Biochemist: How does a binder cover a greasy patch bordered by charged and polar groups? That is the problem on the bacterial sulfurtransferase complex subunit TusB, faced here by a helical minibinder of 94 residues.

The target sequence is: MSNLYLVDKIYGQNGLKIAQSDPDAKVVLIQDGVYLDASALAAKGAKVYAVAPDVERRGLSGKLSGSVEIIDYDQLVDLIVANKVINFA

The starting binder is: SLDAEIKRIARQLVINAAKSLPDEKEQKIHLKLFFKHLDKDFDKVKDRLKNIIDTFKSGEITEESIIKAGFQIIEVFIKEFPEEYEKIVDEYYN

This is the structural model for those sequences.
Amino acid sequence: MSNLYLVDKIYGQNGLKIAQSDPDAKVVLIQDGVYLDASALAAKGAKVYAVAPDVERRGLSGKLSGSVEIIDYDQLVDLIVANKVINFA
Amino acid sequence: SLDAEIKRIARQLVINAAKSLPDEKEQKIHLKLFFKHLDKDFDKVKDRLKNIIDTFKSGEITEESIIKAGFQIIEVFIKEFPEEYEKIVDEYYN
């Protein structure tokens, strides 16, 4: 069981900072969190996801780092159920 | 902003309530309906969410009141999006 960090814009920088010291961290960028730069985390091997509808509604399709996996709502809810959720959204 | 705070608290309450259910399919159904509509359709649910959250904050905060508030929010989405709710139920049980 890993920690799943839900990241929105307001508290999301703190979430990214804490996730950097968690070797099993999973990070999901939601809503305005999709604007945040998680490339440093992804470079360290953390699993970073972004929610496709949030990316699309903000005009960011194709603009996020290739190391960020774009997921749908089914994948999002699977992650929430399977992990310990830490809400920085 | 007030909207961001309503969404943040609603997410925390709904995740906690949904994950308290023993059936993972039921957990996923409620979470999917909630996340699918929270941002896109916020104006449709905002006032009811605010009322639930304000009532929750005004009382004694206990494990029981946290779970109750979360299920009240889940119920808002079921009542507002009944056709989508039934579609999601069918996806998980068929």

Structural biologist: All structures and outcomes here are computed, with no measurement behind them. Each mutant is made from, and compared with, the best binder so far, which we call the template.

Biochemist: Is the binder improved by Lys28→Glu/Lys40→Gln?

Structural biologist: It appears not; predicted binding worsens. Lys28, on binder helix 2, lies against target Val77 and Val81 and forms a salt bridge with Asp78. Glutamate still touches the valines but puts acid beside acid, a plausible penalty. Loop residue 40 also loses a marginal contact with target Arg57, so the blame cannot be separated.

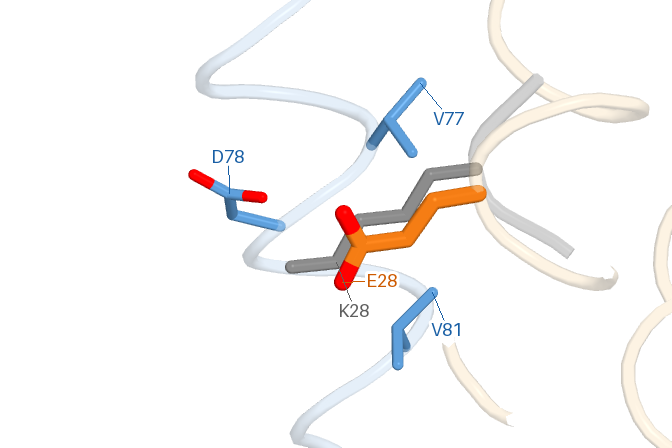
Lys28→Glu beside target Val77, Asp78 and Val81, with the old side chain gray, the new orange and target residues blue. Here and below, any dashes link polar atoms that lie close in one sampled model; the text follows the consensus of the predictions, so the two can differ.

Biochemist: Could Glu24→Asp weaken the interaction?

Structural biologist: Unlikely; predicted binding stays similar. The shorter acid on helix 2 still reaches target Val81.

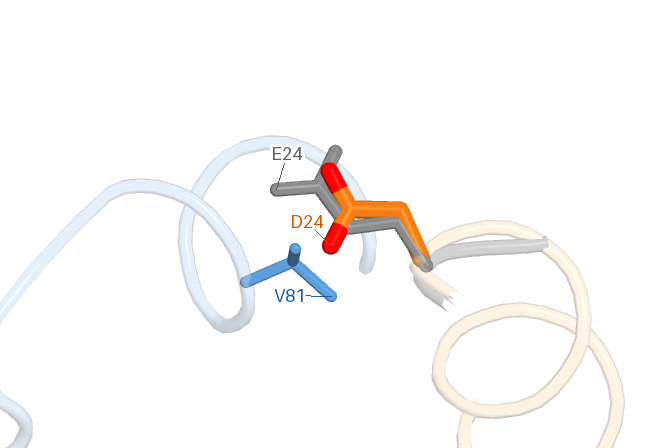
Glu24→Asp beside target Val81.

Biochemist: True or false: Ala4→Ser/Lys28→Leu would favor binding.

Structural biologist: False; modelled binding is about the same. Binder residue 4, on helix 1, only grazes target Ile10 either way. Leucine gives up the salt bridge to target Asp78 but still covers Val77 and Val81, which suggests that the bridge is dispensable.

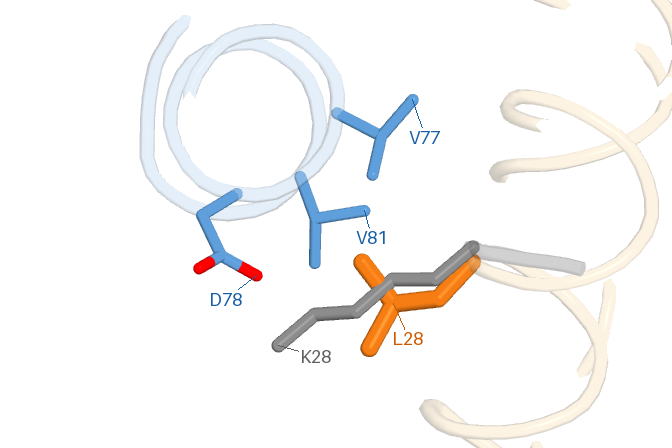
Lys28→Leu beside target Val77, Asp78 and Val81.

Biochemist: Is the Lys36→Leu mutant worse than the template?

Structural biologist: No, it is predicted to be equivalent. At this helix 2 position, leucine rests against the ring of target Tyr73, as lysine does.

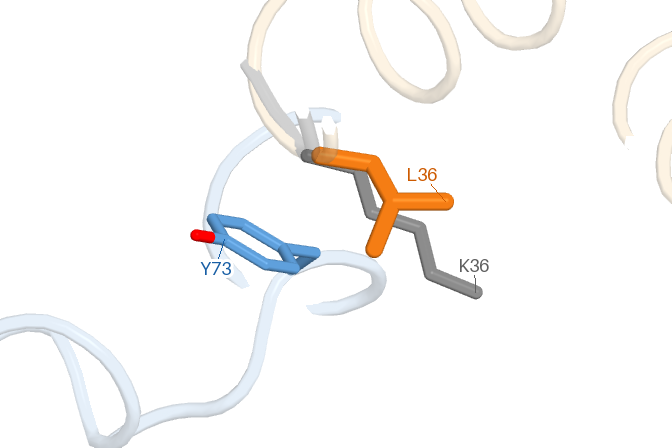
Lys36→Leu beside target Tyr73.

Biochemist: Does Lys19→Ser improve the binder?

Structural biologist: Apparently not; the prediction hardly moves. Lys19, on helix 1, hydrogen-bonds to the backbone of target Ile80 and Asn83 and touches Ile80 and Val81. Serine makes no lasting contact, so those interactions seem to add little overall.

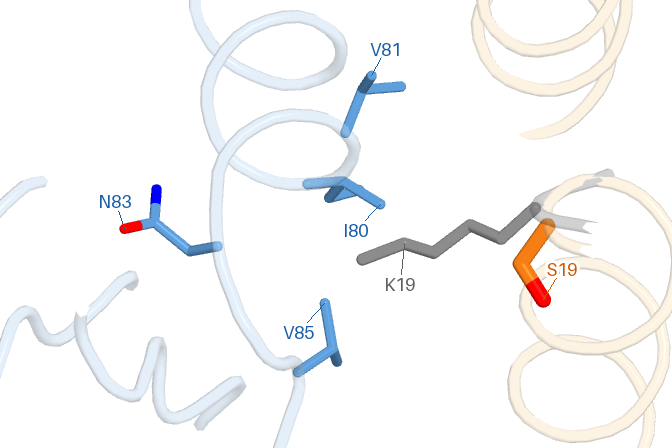
Lys19→Ser with target Ile80, Val81, Asn83 and Val85.

Biochemist: Could Glu24→Met/Lys36→Phe weaken binding?

Structural biologist: Unlikely; it is expected to stay similar. Methionine takes over the contact with target Val81, and phenylalanine the one with Tyr73. Greasier side chains against the same partners bring no evident gain.

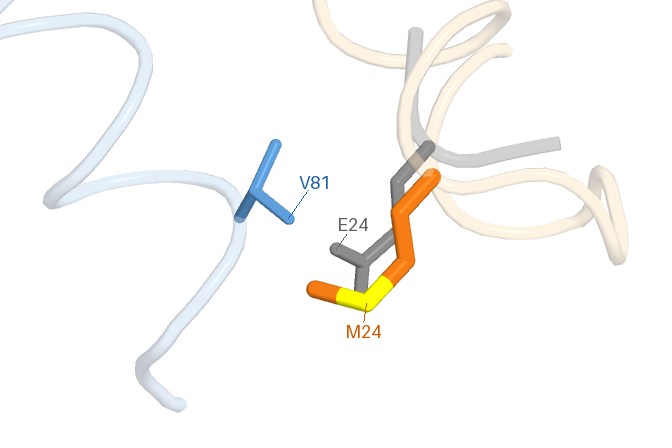
Glu24→Met beside target Val81.

Biochemist: True or false: Glu24→Trp would favor binding.

Structural biologist: False; computed binding is essentially unaffected. Tryptophan loses the contact with target Val81 and finds no stable replacement, so this position looks peripheral.

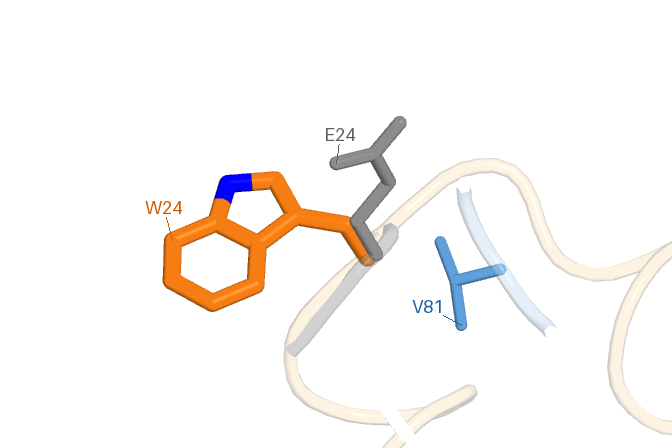
Glu24→Trp with target Val81.

Biochemist: Is Lys19→Met/Tyr92→Arg worse than the template?

Structural biologist: No, the two are predicted to be comparable. Methionine keeps only target Val81, and binder Ile15 loses its hold on target Ile80 and Val85. On helix 5, arginine forms a salt bridge with target Asp74, which tyrosine only brushes. The gain and losses may cancel, or all may be small.

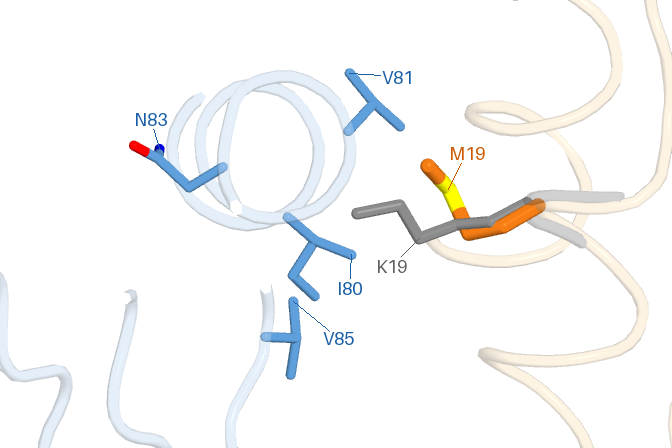
Lys19→Met with target Ile80, Val81, Asn83 and Val85.

Biochemist: Is the binder improved by Lys36→Met/Asp39→Ser?

Structural biologist: It appears so; predicted binding is far better, and this becomes the template. Methionine stays against target Tyr73. Asp39, on binder helix 2, forms salt bridges with target Arg57 and Arg58 but also sits near the negative Asp54. Serine drops these charge interactions and turns simple contact with target Gln31 into a hydrogen bond. Binder Arg11 also loses its bridge to target Asp8.

A small neutral hydroxyl may suit this mixed-charge patch, since it avoids repulsion and sheds water more cheaply than a carboxylate. Neither change is tested alone, though, so the credit belongs to the pair.

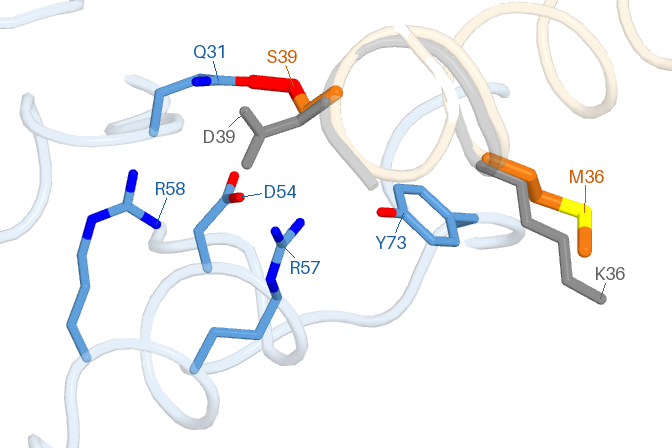
Lys36→Met/Asp39→Ser with target Gln31, Asp54, Arg57, Arg58 and Tyr73.

Biochemist: Could Lys28→Tyr weaken the interaction?

Structural biologist: Yes, it is predicted to weaken it greatly. Tyrosine hydrogen-bonds to target Asp74 and keeps Val77, but leaves Asp78 and Val81. Since the earlier leucine mutant tolerates losing the salt bridge, the likelier trouble is a bulky ring that fails to cover both valines.

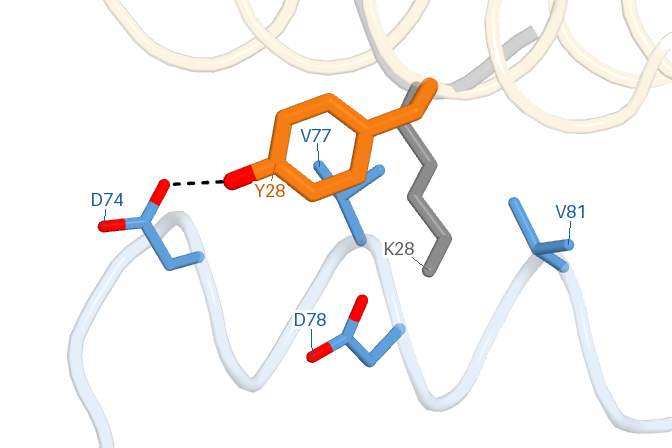
Lys28→Tyr with target Asp74, Val77, Asp78 and Val81.

Biochemist: True or false: Phe35→Leu would favor binding.

Structural biologist: False; predicted binding is much the same. Phe35, on helix 2, nestles against target Tyr73, Leu76 and Ile80. Leucine no longer reaches Ile80, but a smaller hydrophobic group seems sufficient.

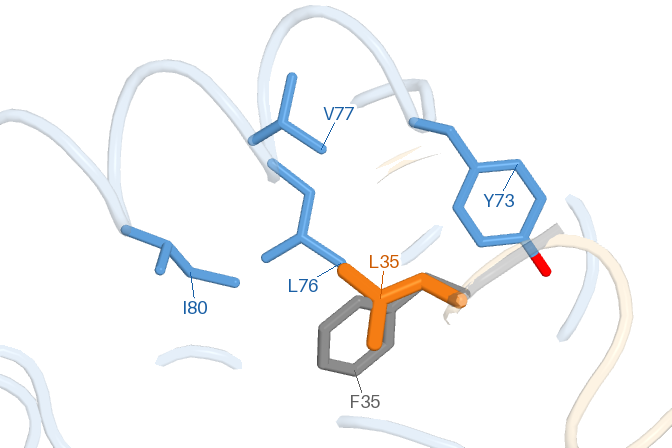
Phe35→Leu with target Tyr73, Leu76, Val77 and Ile80.

Biochemist: Is the Leu31→Val mutant a worse binder?

Structural biologist: No, it is modelled as equivalent. Although shorter, valine preserves this helix 2 position's nonpolar contacts with target Val77 and Ile80.

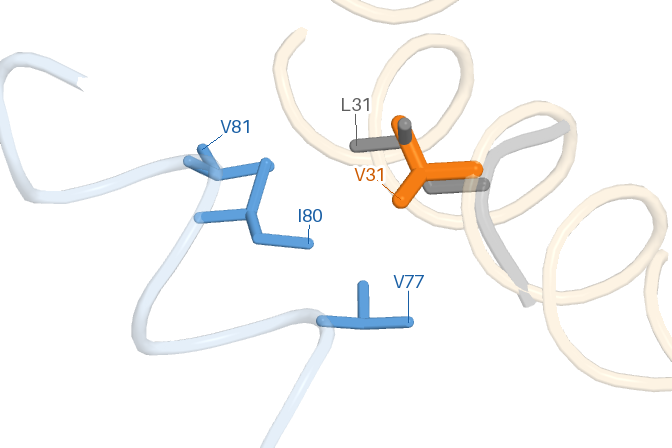
Leu31→Val with target Val77, Ile80 and Val81.

Biochemist: Does Lys28→Tyr/Met36→Val improve on the template?

Structural biologist: It appears not; predicted binding is far worse. Tyrosine again trades target Asp78 and Val81 for Asp74. Valine keeps target Tyr73, while binder Ser39 switches its hydrogen bonding from target Gln31 to Arg57 and Tyr73. Tyrosine alone already causes a large drop, so it probably accounts for this one.

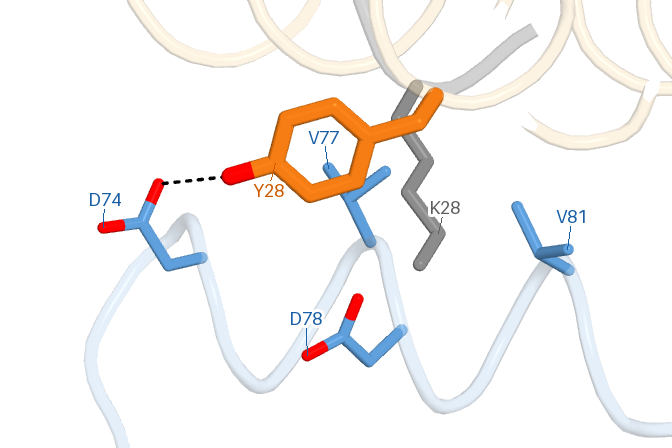
Lys28→Tyr with target Asp74, Val77, Asp78 and Val81.

Biochemist: Could Lys19→Tyr weaken binding?

Structural biologist: Unlikely; the prediction stays similar. Tyrosine keeps the hydrogen bonds to the target backbone at Ile80 and Asn83, adds one at Val85 and loses touch with Val81. Extra hydrogen bonding need not pay when water could satisfy the same groups.

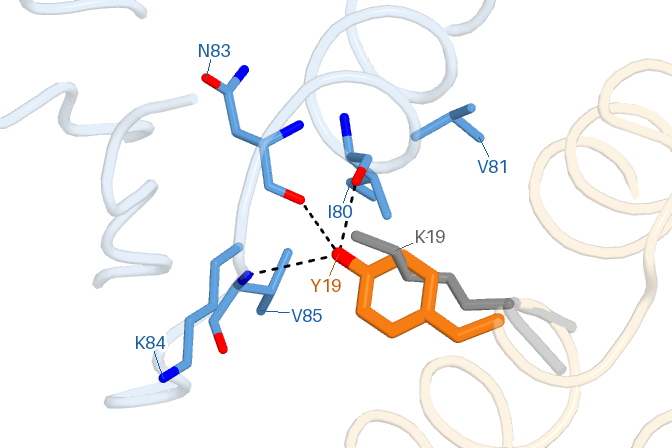
Lys19→Tyr with target Ile80, Val81, Asn83, Lys84 and Val85.

Biochemist: True or false: Arg8→Val/Ile15→Val would favor binding.

Structural biologist: False; it is predicted to disfavor binding. Both helix 1 positions keep their target partners: Tyr11, Asn87 and Ala89 for residue 8, and Ile80 and Val85 for residue 15. The contacts don't explain the loss. Valine is smaller and a poorer helix former, which might matter at either position.

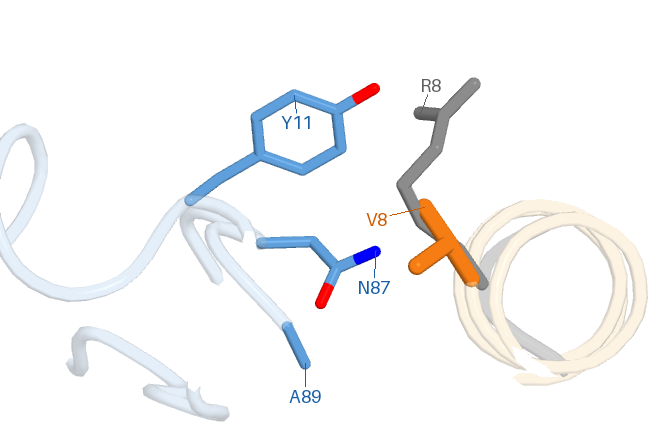
Arg8→Val with target Tyr11, Asn87 and Ala89.

Biochemist: Is Lys19→Ser worse when made on the present template?

Structural biologist: No, predicted binding is again equivalent. Serine once more gives up the hydrogen bonds to the target backbone and the contacts with Ile80 and Val81, at no apparent cost.

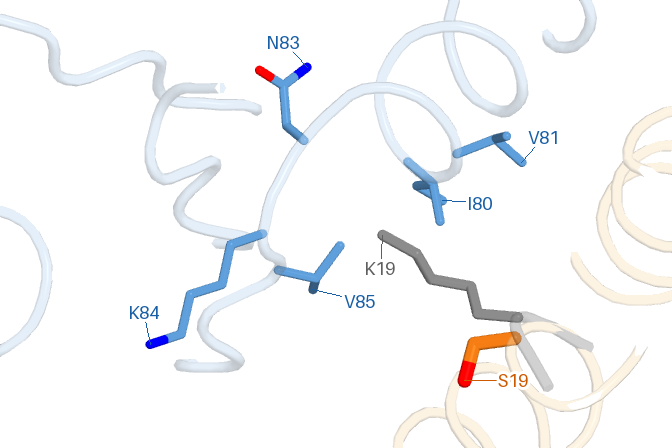
Lys19→Ser with target Ile80, Val81, Asn83, Lys84 and Val85.

Biochemist: Is the binder improved by Gln12→Asp?

Structural biologist: It appears not; computed binding holds level. Glutamine on helix 1 only skims target Asn87, whereas aspartate settles against it and forms a hydrogen bond. The cost of partly dehydrating a charge may offset that.

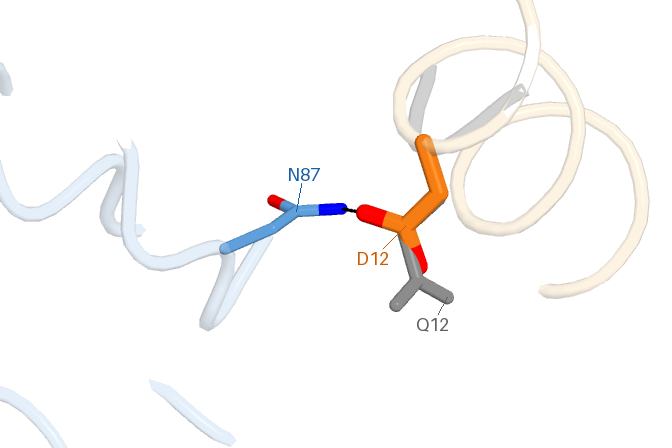
Gln12→Asp beside target Asn87.

Biochemist: Could Gln27→Trp weaken the interaction?

Structural biologist: Yes, it is expected to. Both side chains touch target Val81 from helix 2, but with tryptophan the neighboring binder Lys28 no longer presses against target Asp78. The large ring may crowd this spot, though the contacts offer only that hint.

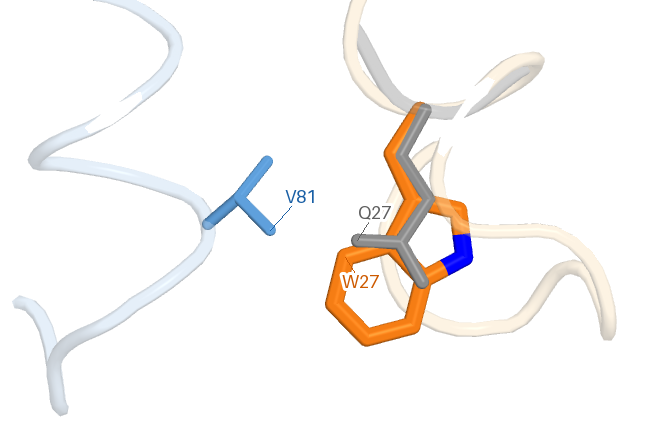
Gln27→Trp beside target Val81.

Biochemist: True or false: Arg8→His would favor binding.

Structural biologist: True; predicted binding improves, and this becomes the template. Histidine retains the contacts with target Tyr11 and Ala89, along with the hydrogen bond from its own backbone to Asn87. It also lies against Asn87 and adds hydrogen bonds to that residue and the backbone of Ala89. A compact ring that can both donate and accept seems to fit this polar edge better than a long arginine.

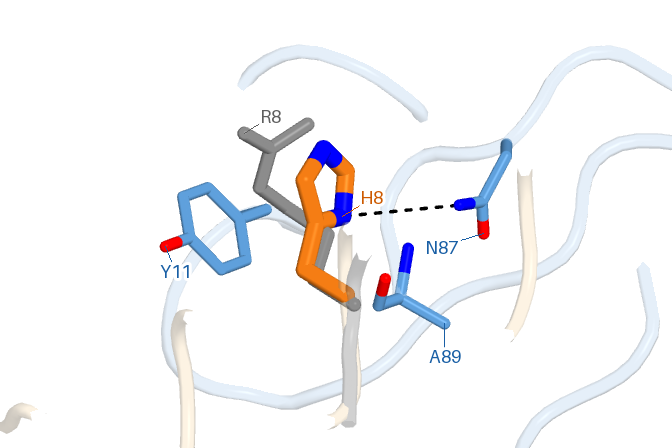
Arg8→His with target Tyr11, Asn87 and Ala89.

Biochemist: Which design ranks highest overall?

Structural biologist: The one carrying Arg8→His/Lys36→Met/Asp39→Ser. It is predicted to bind far better than the start, with a confidently modelled interface.

Its sequence is: SLDAEIKHIARQLVINAAKSLPDEKEQKIHLKLFFMHLSKDFDKVKDRLKNIIDTFKSGEITEESIIKAGFQIIEVFIKEFPEEYEKIVDEYYN

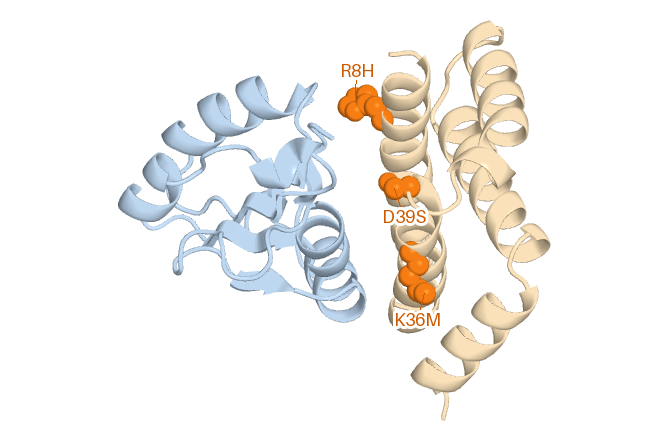
The final complex, with the target pale blue, the binder pale orange and side chains that differ from the start as orange spheres.

Biochemist: So what does this target want from a binder?

Structural biologist: The predictions favor nonpolar cover for target Tyr73, Leu76, Val77, Ile80, Val81 and Val85, supplied by binder Ile15, Leu31, Phe35, Met36 and the stalk of Lys28. Somewhat smaller hydrophobic side chains serve at 31 or 35, and positions 19 and 24 accept varied chemistry. At the polar edges, they favor histidine at binder position 8, facing target Asn87 and Ala89, and serine at 39, facing target Gln31, together with methionine at 36.

Binder position 28 does best with a side chain that spans target Val77 and Val81 without bringing negative charge to Asp78. The predictions disfavor tyrosine there most strongly, and also tryptophan at 27, glutamate at 28 paired with glutamine at 40, and valines at 8 and 15 together.